# Designing an antibody against a MADF domain-containing protein

The target is a MADF domain-containing protein from Endopterygota, a group of insects. The antibody's site combines a glutamate-rich helix near the target's N-terminus with a patch of aromatic residues and a lysine further along the chain.

Target sequence: MMWSGEQLLELISLYQENPVIWDPKNPHYFKKNLKNDAWSNIAHSLERDVEECKNKMISLLASHRREKGKVKKSHSSGRGGDETYKSTWFAYKALAFLGDRNNPRKRRNTEVTALN

Starting antibody Fv: VH: QVQLVQSGAEVKKPGSSVKVSCKASGGNLSNLRIGWVRQAPGQGLEWVGSVLLSRGKANYARKFQGRVTITADKSSNIAYMELTSLRFEDTAVYYCARVVIEPARSDPDQLSSYIDVWGQGTTVTVSS VL: QSALTQPPSASGSPGQSVTISCTGTYNDDDDYDYVSWYQQHAGKVPKLMIFENSNRASGVPDRFSGSKSGNTASLTVSGLQAEDEADYYCSSGDVYTRNQVFGGGTKLTVL

Predicted starting complex, target first:
């Protein structure tokens, strides 16, 4: 149902603690059963069902890509710090650990498999 | 509504430890974060740390790192704060409190944090 | 290290308005955008008055109001009454560290 601020931050934290779901450098990244186990553990910790957690995280990741794109565009313009876009979205800083990933858009089918 | 009831007053010697309990009851106890705030005689409010009851995940103010341990018993809805190597300046009333973290009304893209429910306080006196 | 600075005292006569300031220093590093205010009568537990800069807690009279401009939050008590005599603390929370910071408190005296 509705997500509290605490639950949103906990979802992001639990996601970060499970690199099998999101880190292509993780040795088990392509092992679907281990990803499913990780999602089951996340859902259990939040007392929510698995699809609810997956869908919320998909939404957060999409918003993060949009915010990261805005920040990147503002730096590419060569403008000073006053004209640089700074995200005020609460999850932007919390999702900073994703900064080293390869571009997931080029692997659209892999991105869906990675979240599943 | 949520109610917080704390353990009774303690008298301790320097160098010893104290463990204060805070039992939550009533209201909606899901996603409950219990914070700890102390107040020395004639002084202001000072943040100690907090714990998320459901996960037992604690956070500490920098000043207290290494001396304080905050824990939770999920089954009983009790949080504990243990302070070690007690000094005379640790004499204070110790409050537990519910910490709320929520999307801000003025901007739902941001979160705010505040305290809405306080326990009755536990007086800890460090005396030789 | 973030700090919230309040005047140590404030005073007013019954019926007047009093404003208590709360100024943050080094808040840029800690994401302390929202301020709450607590009232504490002598010998009593603190009570939430204002949250998220300007929202009154349930049961708080509308003569208590809050605002924030830049790094300075303000609590205004209008129509001052004898029972308003108390200590007032501002506070701000960092949602990432789950820490709070309190101002030093302001003793409000009703003359």
């Amino acid at each position: 149902m509705m997500w509290s601020g605490e639950q949103l931050l906990e979802l992001i934290s639990l996601y970060q603690e499970n690199p099998v779901i999101w880190d292509p450098k993780n040795p088990h990244y392509f092992k679907k059963n281990l990803k499913n186990d990780a999602w089951s553990n996340i859902a259990h910790s939040l007392e929510r069902d698995v699809e609810e957690c997956k869908n919320k995280m998909i939404s957060l990741l999409a918003s993060h890509r949009r915010e990261k794109g805005k920040v990147k565009k503002s730096h590419s313009s060569g403008r000073g710090g006053d004209e640089t876009y700074k995200s005020t979205w609460f999850a932007y800083k919390a999702l900073a650990f994703l900064g080293d990933r390869n571009n997931p858009r080029k692997r659209r089918n892999t991105e869906v498999t990675a979240l599943n | 509504q949520v109610q917080l009831v704390q353990s009774g007053a303690e008298v301790k010697k320097p160098g010893s430890s104290v463990k204060v309990s805070c039992k939550a009851s009533g209201g909606n106890l899901s996603n409950l974060r219990i914070g700890w705030v102390r107040q020395a005689p004639g002084q202001g409010l000072e943040w100690v740390g907090s714990v998320l009851l459901s996960r037992g995940k604690a956070n500490y103010a920098r000043k207290f790192q290494g001396r304080v341990t905050i824990t939770a018993d999920k089954s009983s809805n009790i949080a504990y704060m243990e302070l070690t190597s007690l000094r005379f300046e640790d004499t204070a009333v110790y409050y537990c409190a519910r910490v709320v973290i929520e999307p801000a009304r003025s901007d739902p893209d941001q979160l705010s944090s505040y305290i809405d429910v306080w326990g009755q306080g536990t007086t800890v006196t460090v005396s030789s | 290290q973030s700090a919230l600075t309040q005047p140590p005292s404030a005073s007013g006569s019954p019926g007047q308005s009093v404003t208590i300031s709360c100024t943050g220093t080094y808040n840029d590093d800690d994401d302390y955008d929202y301020v709450s205010w607590y009232q504490q009568h002598a010998g009593k537990v603190p009570k939430l008055m204002i949250f998220e800069n300007s929202n009154r807690a349930s049961g708080v009279p509308d003569r208590f109001s809050g605002s924030k401009s830049g790094n300075t939050a303000s609590l205004t008590v209008s129509g001052l009454q004898a029972e308003d005599e108390a200590d007032y603390y501002c506070s701000s929370g960092d949602v990432y560290t789950r820490n709070q910071v309190f101002g030093g408190g302001t003793k409000l005296t009703v003359l």

All structures and binding effects here are model predictions, so experiments might show something different. Residues are numbered sequentially along each chain, and each mutant is made from and compared with the running best, initially the starting antibody.

## Mutant 1

Is predicted binding lower or higher after heavy-chain L52R+I101N+D107L?

Much lower. Previously, heavy-chain Leu52 in CDR-H2 rests against target Glu6 and Glu10, while in CDR-H3, Ile101 covers target Gly5 and Asp107 grazes target Thr88. Replacing two nonpolar side chains with polar ones may spoil that fit, but the mutant has no reliable bound structure.

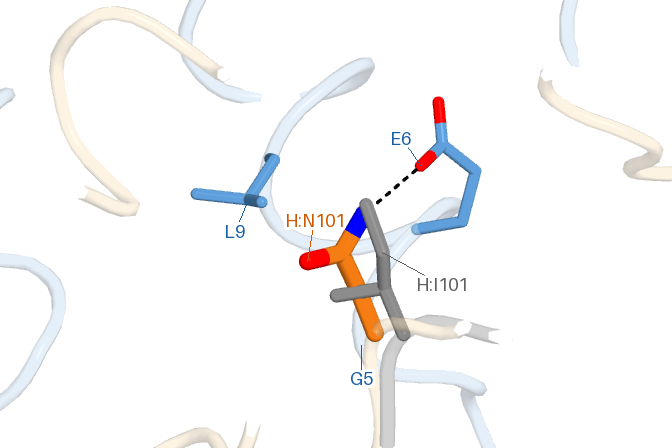
Heavy-chain I101N with target Gly5, Glu6 and Leu9, showing the old side chain in gray, the new in orange and the target's residues in blue. Only one of the repeated predictions is pictured each time, with dashes for its possible hydrogen bonds; some don't hold up in repeat predictions, and the text doesn't count them.

## Mutant 2

Are heavy-chain D109F and light-chain D31E+Y96E+R98N expected to strengthen binding?

No, predicted binding gets much weaker. In the starting CDR-L3, light-chain Arg98 forms salt bridges with target Glu6 and Glu10, and Tyr96 hydrogen-bonds to the target Phe90 backbone. Heavy-chain Asp109 lies against target Trp89. The new contacts are uncertain, but removing positive charge and adding negative charge plausibly suits the acidic helix poorly.

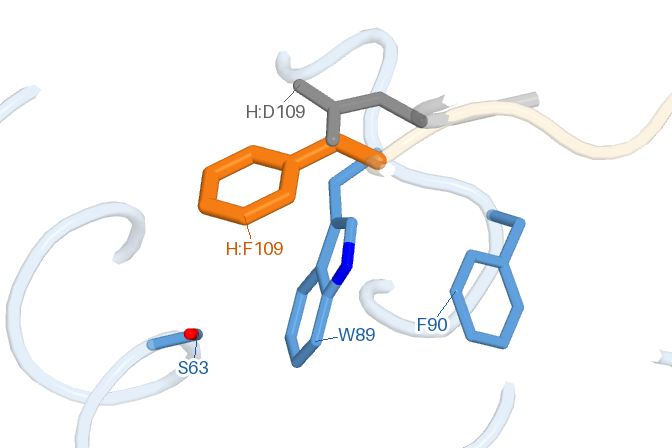
Heavy-chain D109F with target Ser63, Trp89 and Phe90.

## Mutant 3

Are heavy-chain D109A+L111G and light-chain Y96F+R98L favourable for binding?

No, they are predicted to be highly unfavourable. Heavy-chain Leu111 normally nestles among target Gly5, Leu9 and Phe90, and glycine has no side chain to fill that space. The light chain also gives up a hydrogen-bonding hydroxyl and a positive charge. Any of these could matter, and the mutant cannot be placed confidently.

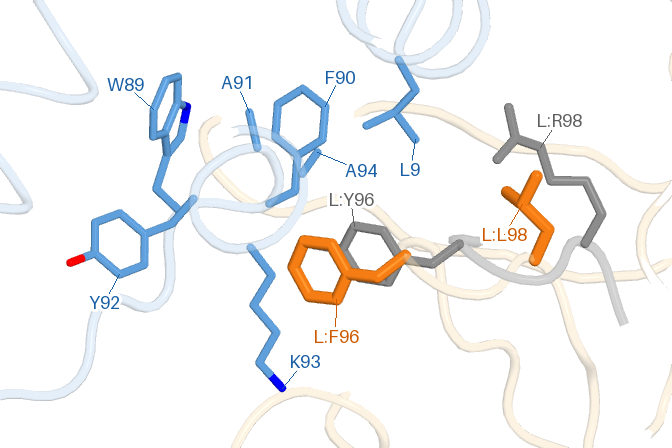
Light-chain Y96F+R98L with target residues including Leu9, Phe90 and Lys93.

## Mutant 4

Do heavy-chain I101Y+D109E and light-chain Y96M+R98I improve recognition of the target?

No, predicted recognition worsens sharply, and no dependable complex emerges. Methionine and isoleucine cannot reproduce the light chain's hydrogen bond to target Phe90 or its salt bridges. Heavy-chain Tyr101 may also crowd target Gly5.

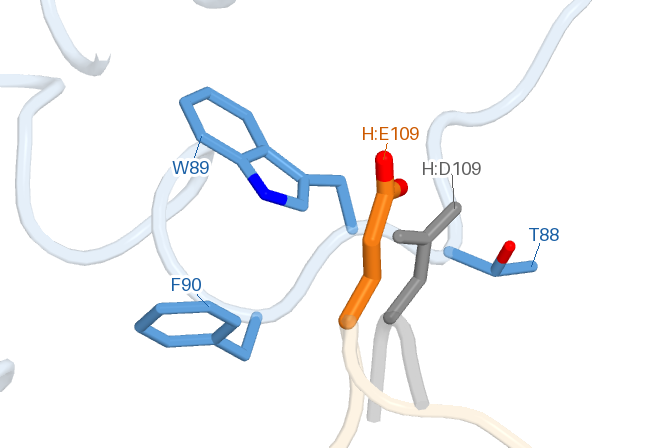
Heavy-chain D109E, laid onto the earlier design's pose, with target Thr88, Trp89 and Phe90.

## Mutant 5

Is predicted binding lower or higher after heavy-chain P103K?

Much higher, making this the running best. The CDR-H3 proline only brushes target Gly5, and the lysine only brushes target Trp3 and Leu8. Nearby, heavy-chain Ile101 shifts its packing from target Gly5 to Glu6. These light contacts do not explain so large a gain, though removing proline's backbone constraint may let the loop settle better.

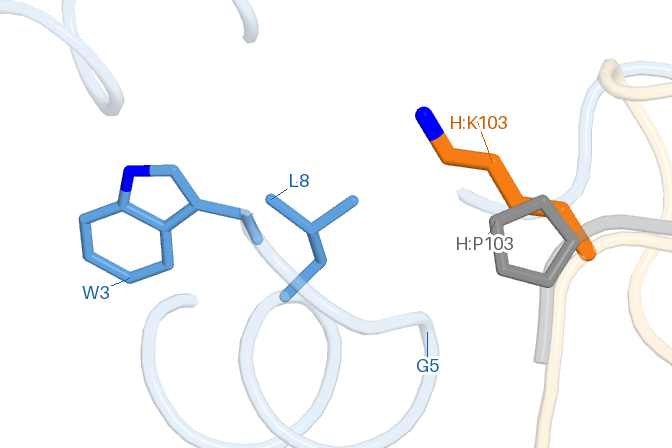
Heavy-chain P103K with target Trp3, Gly5 and Leu8.

## Mutant 6

Do heavy-chain N31T+S54N+Q110K and light-chain V35I strengthen binding?

Yes, modelled binding strengthens, and all four substitutions carry forward. Heavy-chain Lys110 settles against target Thr88, which glutamine only skims. Heavy-chain Thr31 keeps the CDR-H1 contact with target Gln7, and Asn54 just reaches target Ser45. Light-chain position 35 still makes no lasting contact. Closer packing may help, but no substitution can be credited alone.

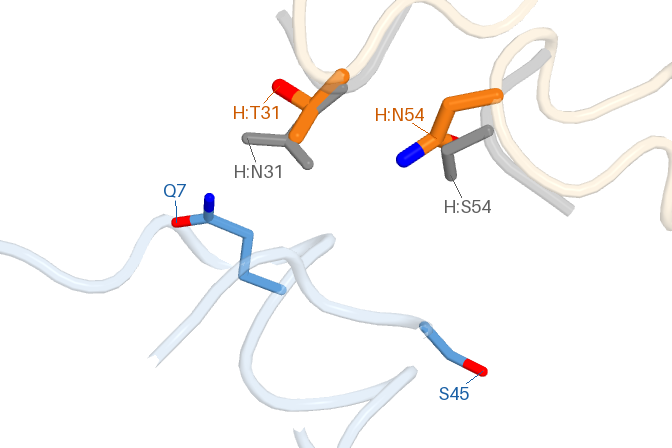
Heavy-chain N31T+S54N with target Gln7 and Ser45.

## Mutant 7

Are heavy-chain T31H+D107S+S112F and light-chain R98Y favourable for binding?

No, the prediction is unfavourable. Heavy-chain His31 adds hydrogen bonds to target Gln7 and Glu10, while heavy-chain positions 107 and 112 stay out of steady contact. Light-chain Tyr98, however, only grazes target Glu6 and Leu9. Losing arginine's salt bridges may outweigh what histidine adds.

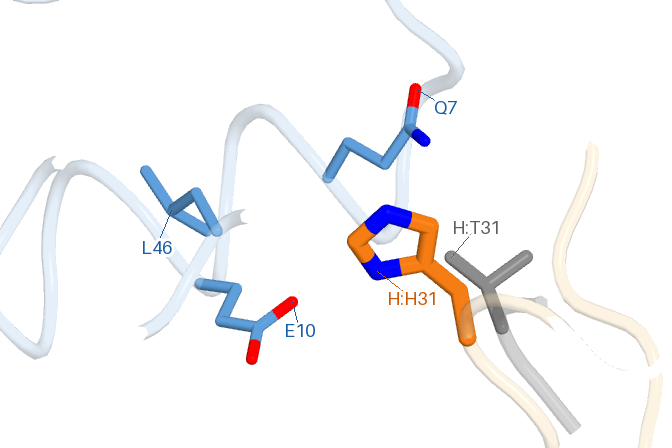
Heavy-chain T31H with target Gln7, Glu10 and Leu46.

## Mutant 8

Do heavy-chain R33G+K57P+D109N and light-chain Y96F improve recognition?

No, computed recognition is far worse. The heavy chain loses Arg33's salt bridge to target Glu6 and Lys57's links to target Glu10, Ser13 and Glu17. Light-chain Phe96 still packs but, lacking a hydroxyl, drops the hydrogen bond to target Phe90. Heavy-chain Asn109 keeps aspartate's contacts, so the other substitutions seem likelier causes.

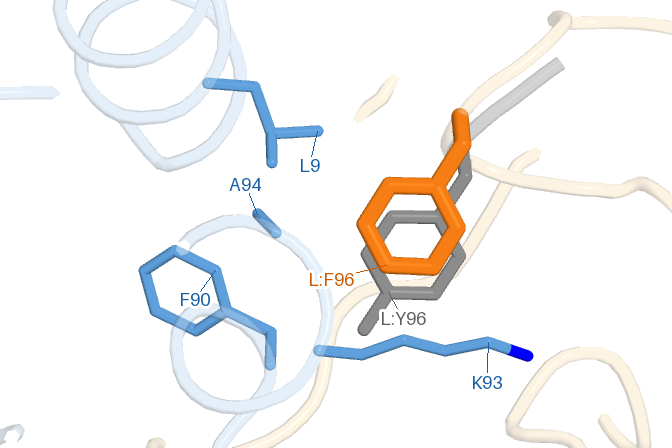
Light-chain Y96F with target Leu9, Phe90, Lys93 and Ala94.

## Mutant 9

Is predicted binding lower or higher after heavy-chain L52N+K57H+I101Y+L111Y?

Much lower. Heavy-chain Ile101 and Leu111 sit against target Gly5, where tyrosines may be too bulky. Mostly neutral histidine is also a poor stand-in for heavy-chain Lys57 beside the target's glutamates. Without a trustworthy mutant complex, both explanations remain tentative.

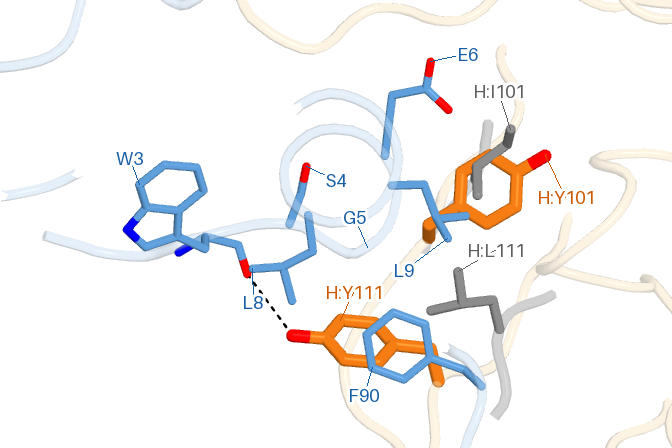
Heavy-chain I101Y+L111Y with target residues including Gly5, Glu6, Leu9 and Phe90.

## Mutant 10

Do heavy-chain K103S and light-chain Y26F+D30E+R98Q strengthen binding?

No, expected binding gets much weaker. Light-chain Gln98 loses arginine's salt bridges to target Glu6 and Glu10 and its packing against target Leu9, suggesting that polarity cannot replace charge here. The other positions make faint contacts at most, although heavy-chain position 103 has already mattered despite that.

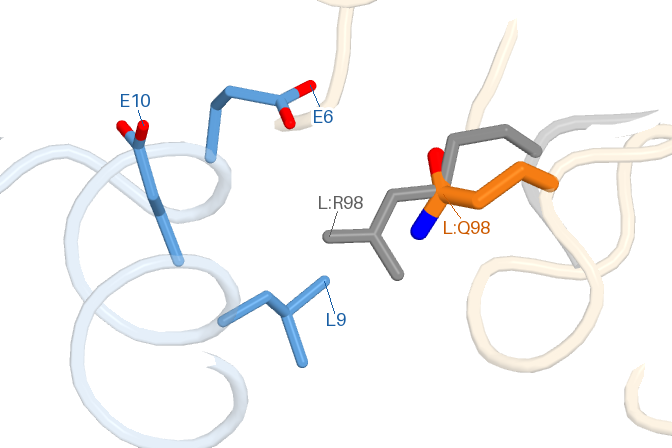
Light-chain R98Q with target Glu6, Leu9 and Glu10.

## Mutant 11

Are heavy-chain R55Y+K57W+L111W and light-chain V95W favourable for binding?

No, they are computed to be strongly unfavourable, leaving the bound arrangement uncertain. Aromatic rings replace two CDR-H2 positive charges that pair with target Glu10. The tryptophans may also overfill the space around target Leu9, where heavy-chain Leu111 and light-chain Val95 fit.

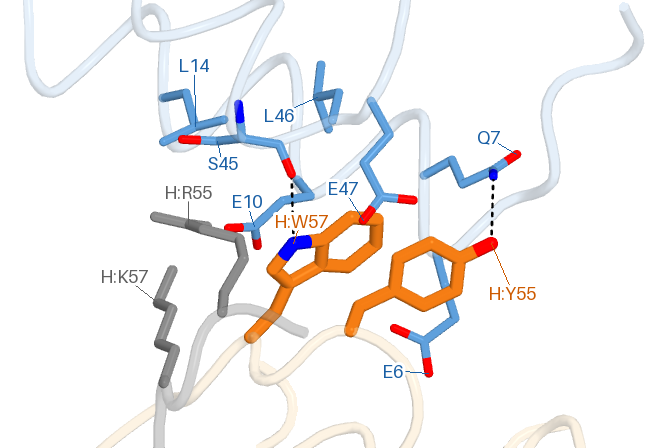
Heavy-chain R55Y+K57W with target residues including Glu6, Glu10 and Leu14.

## Mutant 12

Does heavy-chain L52N+K103P+D107N improve recognition?

No, predicted recognition worsens greatly. Heavy-chain Asn52 trades leucine's packing for a hydrogen bond to target Glu10, and heavy-chain Arg55 loses its salt bridge there. Heavy-chain Ile101 also loses its backbone hydrogen bond to target Glu6. Restoring proline reverses the helpful substitution of mutant 5, so it probably contributes.

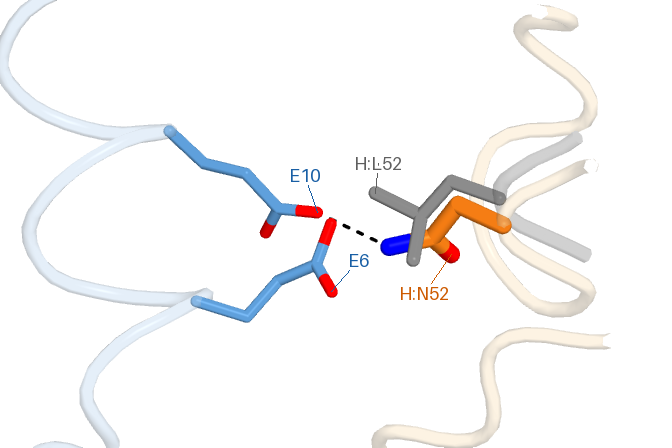
Heavy-chain L52N with target Glu6 and Glu10.

## Mutant 13

Do heavy-chain E102S+L111M and light-chain Y96L+R98I strengthen binding?

No, modelled binding is far weaker. Heavy-chain Met111 preserves leucine's contacts, and Ser102 gives up only a glancing touch on target Gly5. The likelier damage is in the light chain, where Leu96 loses target Leu9 and the Phe90 hydrogen bond, and Ile98 holds none of arginine's contacts.

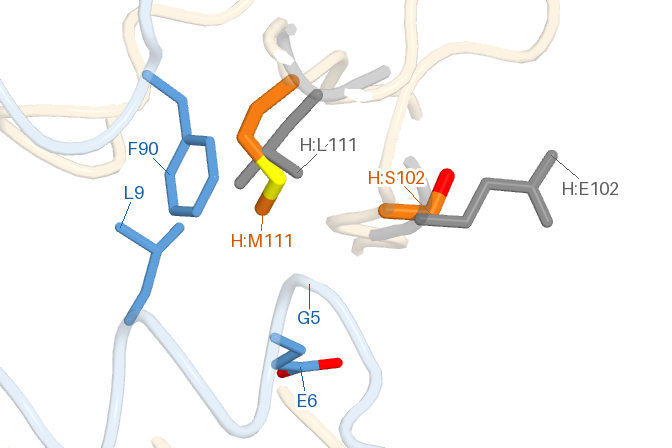
Heavy-chain E102S+L111M with target Gly5, Glu6, Leu9 and Phe90.

## Mutant 14

Are heavy-chain D107N and light-chain N53D+D94N favourable for binding?

Yes, the prediction is favourable, and all three join the running best. These positions, in CDR-H3, CDR-L2 and CDR-L3 respectively, have no persistent target contact before or after, so contacts do not explain the gain. The net removal of one negative charge may ease approach to the acidic helix.

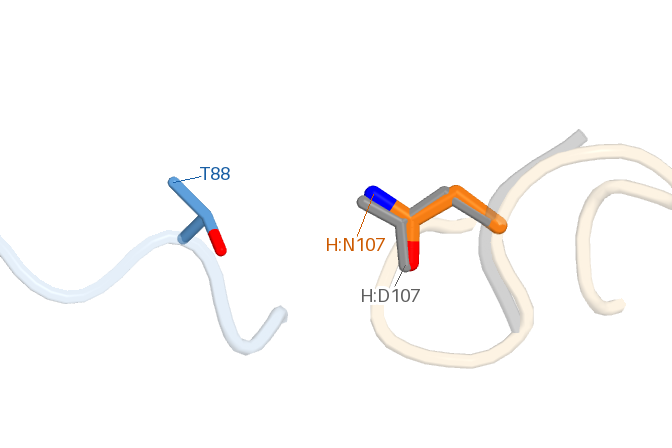
Heavy-chain D107N with target Thr88.

## Mutant 15

Does heavy-chain R33Q+N54I+R55D+D109L improve recognition?

No, computed recognition falls steeply. Heavy-chain Arg55's salt bridges to target Glu10 and Glu17 give way to an aspartate that probably repels Glu10. Heavy-chain Gln33 offers target Glu6 a hydrogen bond instead of a salt bridge. Heavy-chain Ile54 gains packing against target Ser45 and Leu46, and Leu109 retains aspartate's contacts, apparently without compensating.

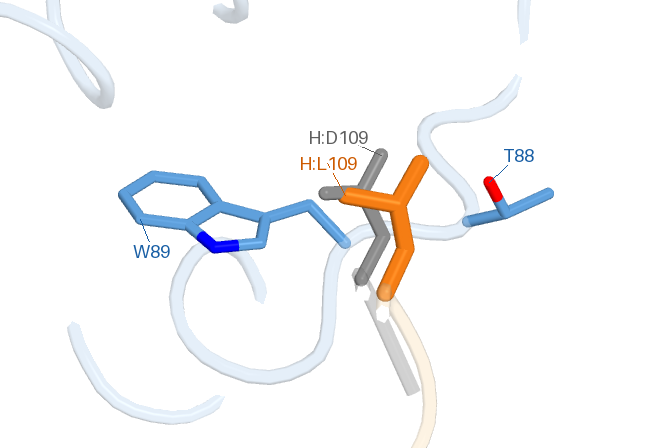
Heavy-chain D109L with target Thr88 and Trp89.

## Mutant 16

Is predicted binding lower or higher after heavy-chain R55Y+I101V+L111K?

Much lower. Tyrosine removes the charge facing target Glu10 and Glu17, valine shortens the side chain against target Gly5 and Glu6, and lysine brings charge to a position beside nonpolar target Leu9 and Phe90. Each could hurt, but the mutant's placement is too uncertain to tell.

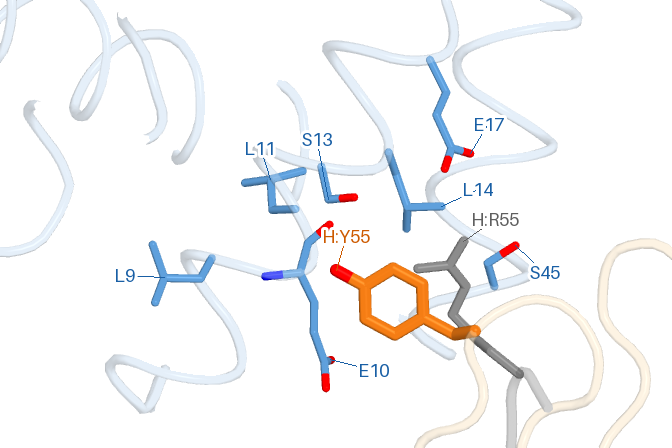
Heavy-chain R55Y with target residues including Glu10, Leu14 and Glu17.

## The final design and the target's preferences

The best design is mutant 14, predicted to bind far better than the start. It carries heavy-chain N31T+S54N+P103K+D107N+Q110K and light-chain V35I+N53D+D94N.

Final sequence: VH: QVQLVQSGAEVKKPGSSVKVSCKASGGNLSTLRIGWVRQAPGQGLEWVGSVLLNRGKANYARKFQGRVTITADKSSNIAYMELTSLRFEDTAVYYCARVVIEKARSNPDKLSSYIDVWGQGTTVTVSS VL: QSALTQPPSASGSPGQSVTISCTGTYNDDDDYDYISWYQQHAGKVPKLMIFEDSNRASGVPDRFSGSKSGNTASLTVSGLQAEDEADYYCSSGNVYTRNQVFGGGTKLTVL

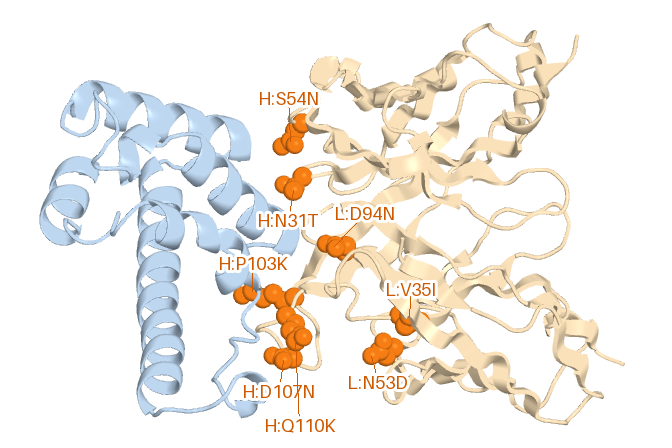
The final complex, with the target pale blue, the antibody pale orange and side chains that differ from the start as orange spheres.

The predictions favour positive side chains facing target Glu6, Glu10 and Glu17, supplied by heavy-chain Arg33, Arg55 and Lys57 and light-chain Arg98. Further salt bridges join heavy-chain Lys74 to target Glu47 and light-chain Asp31 to target Lys93.

They also favour medium-sized nonpolar side chains against the helix, as in heavy-chain Leu52, Ile101 and Leu111. The target Phe90 backbone is held by the light-chain Tyr96 hydroxyl and by the backbone of heavy-chain position 109, where asparagine and leucine also preserve the bond. Lysine is preferred to proline at heavy-chain position 103, the only preference tested in isolation.

The grouped substitutions suggest what to avoid: neutralising or reversing the charges facing the target's glutamates, removing the light-chain Tyr96 hydroxyl, and placing bulky aromatic or strongly polar side chains at heavy-chain positions 101 and 111.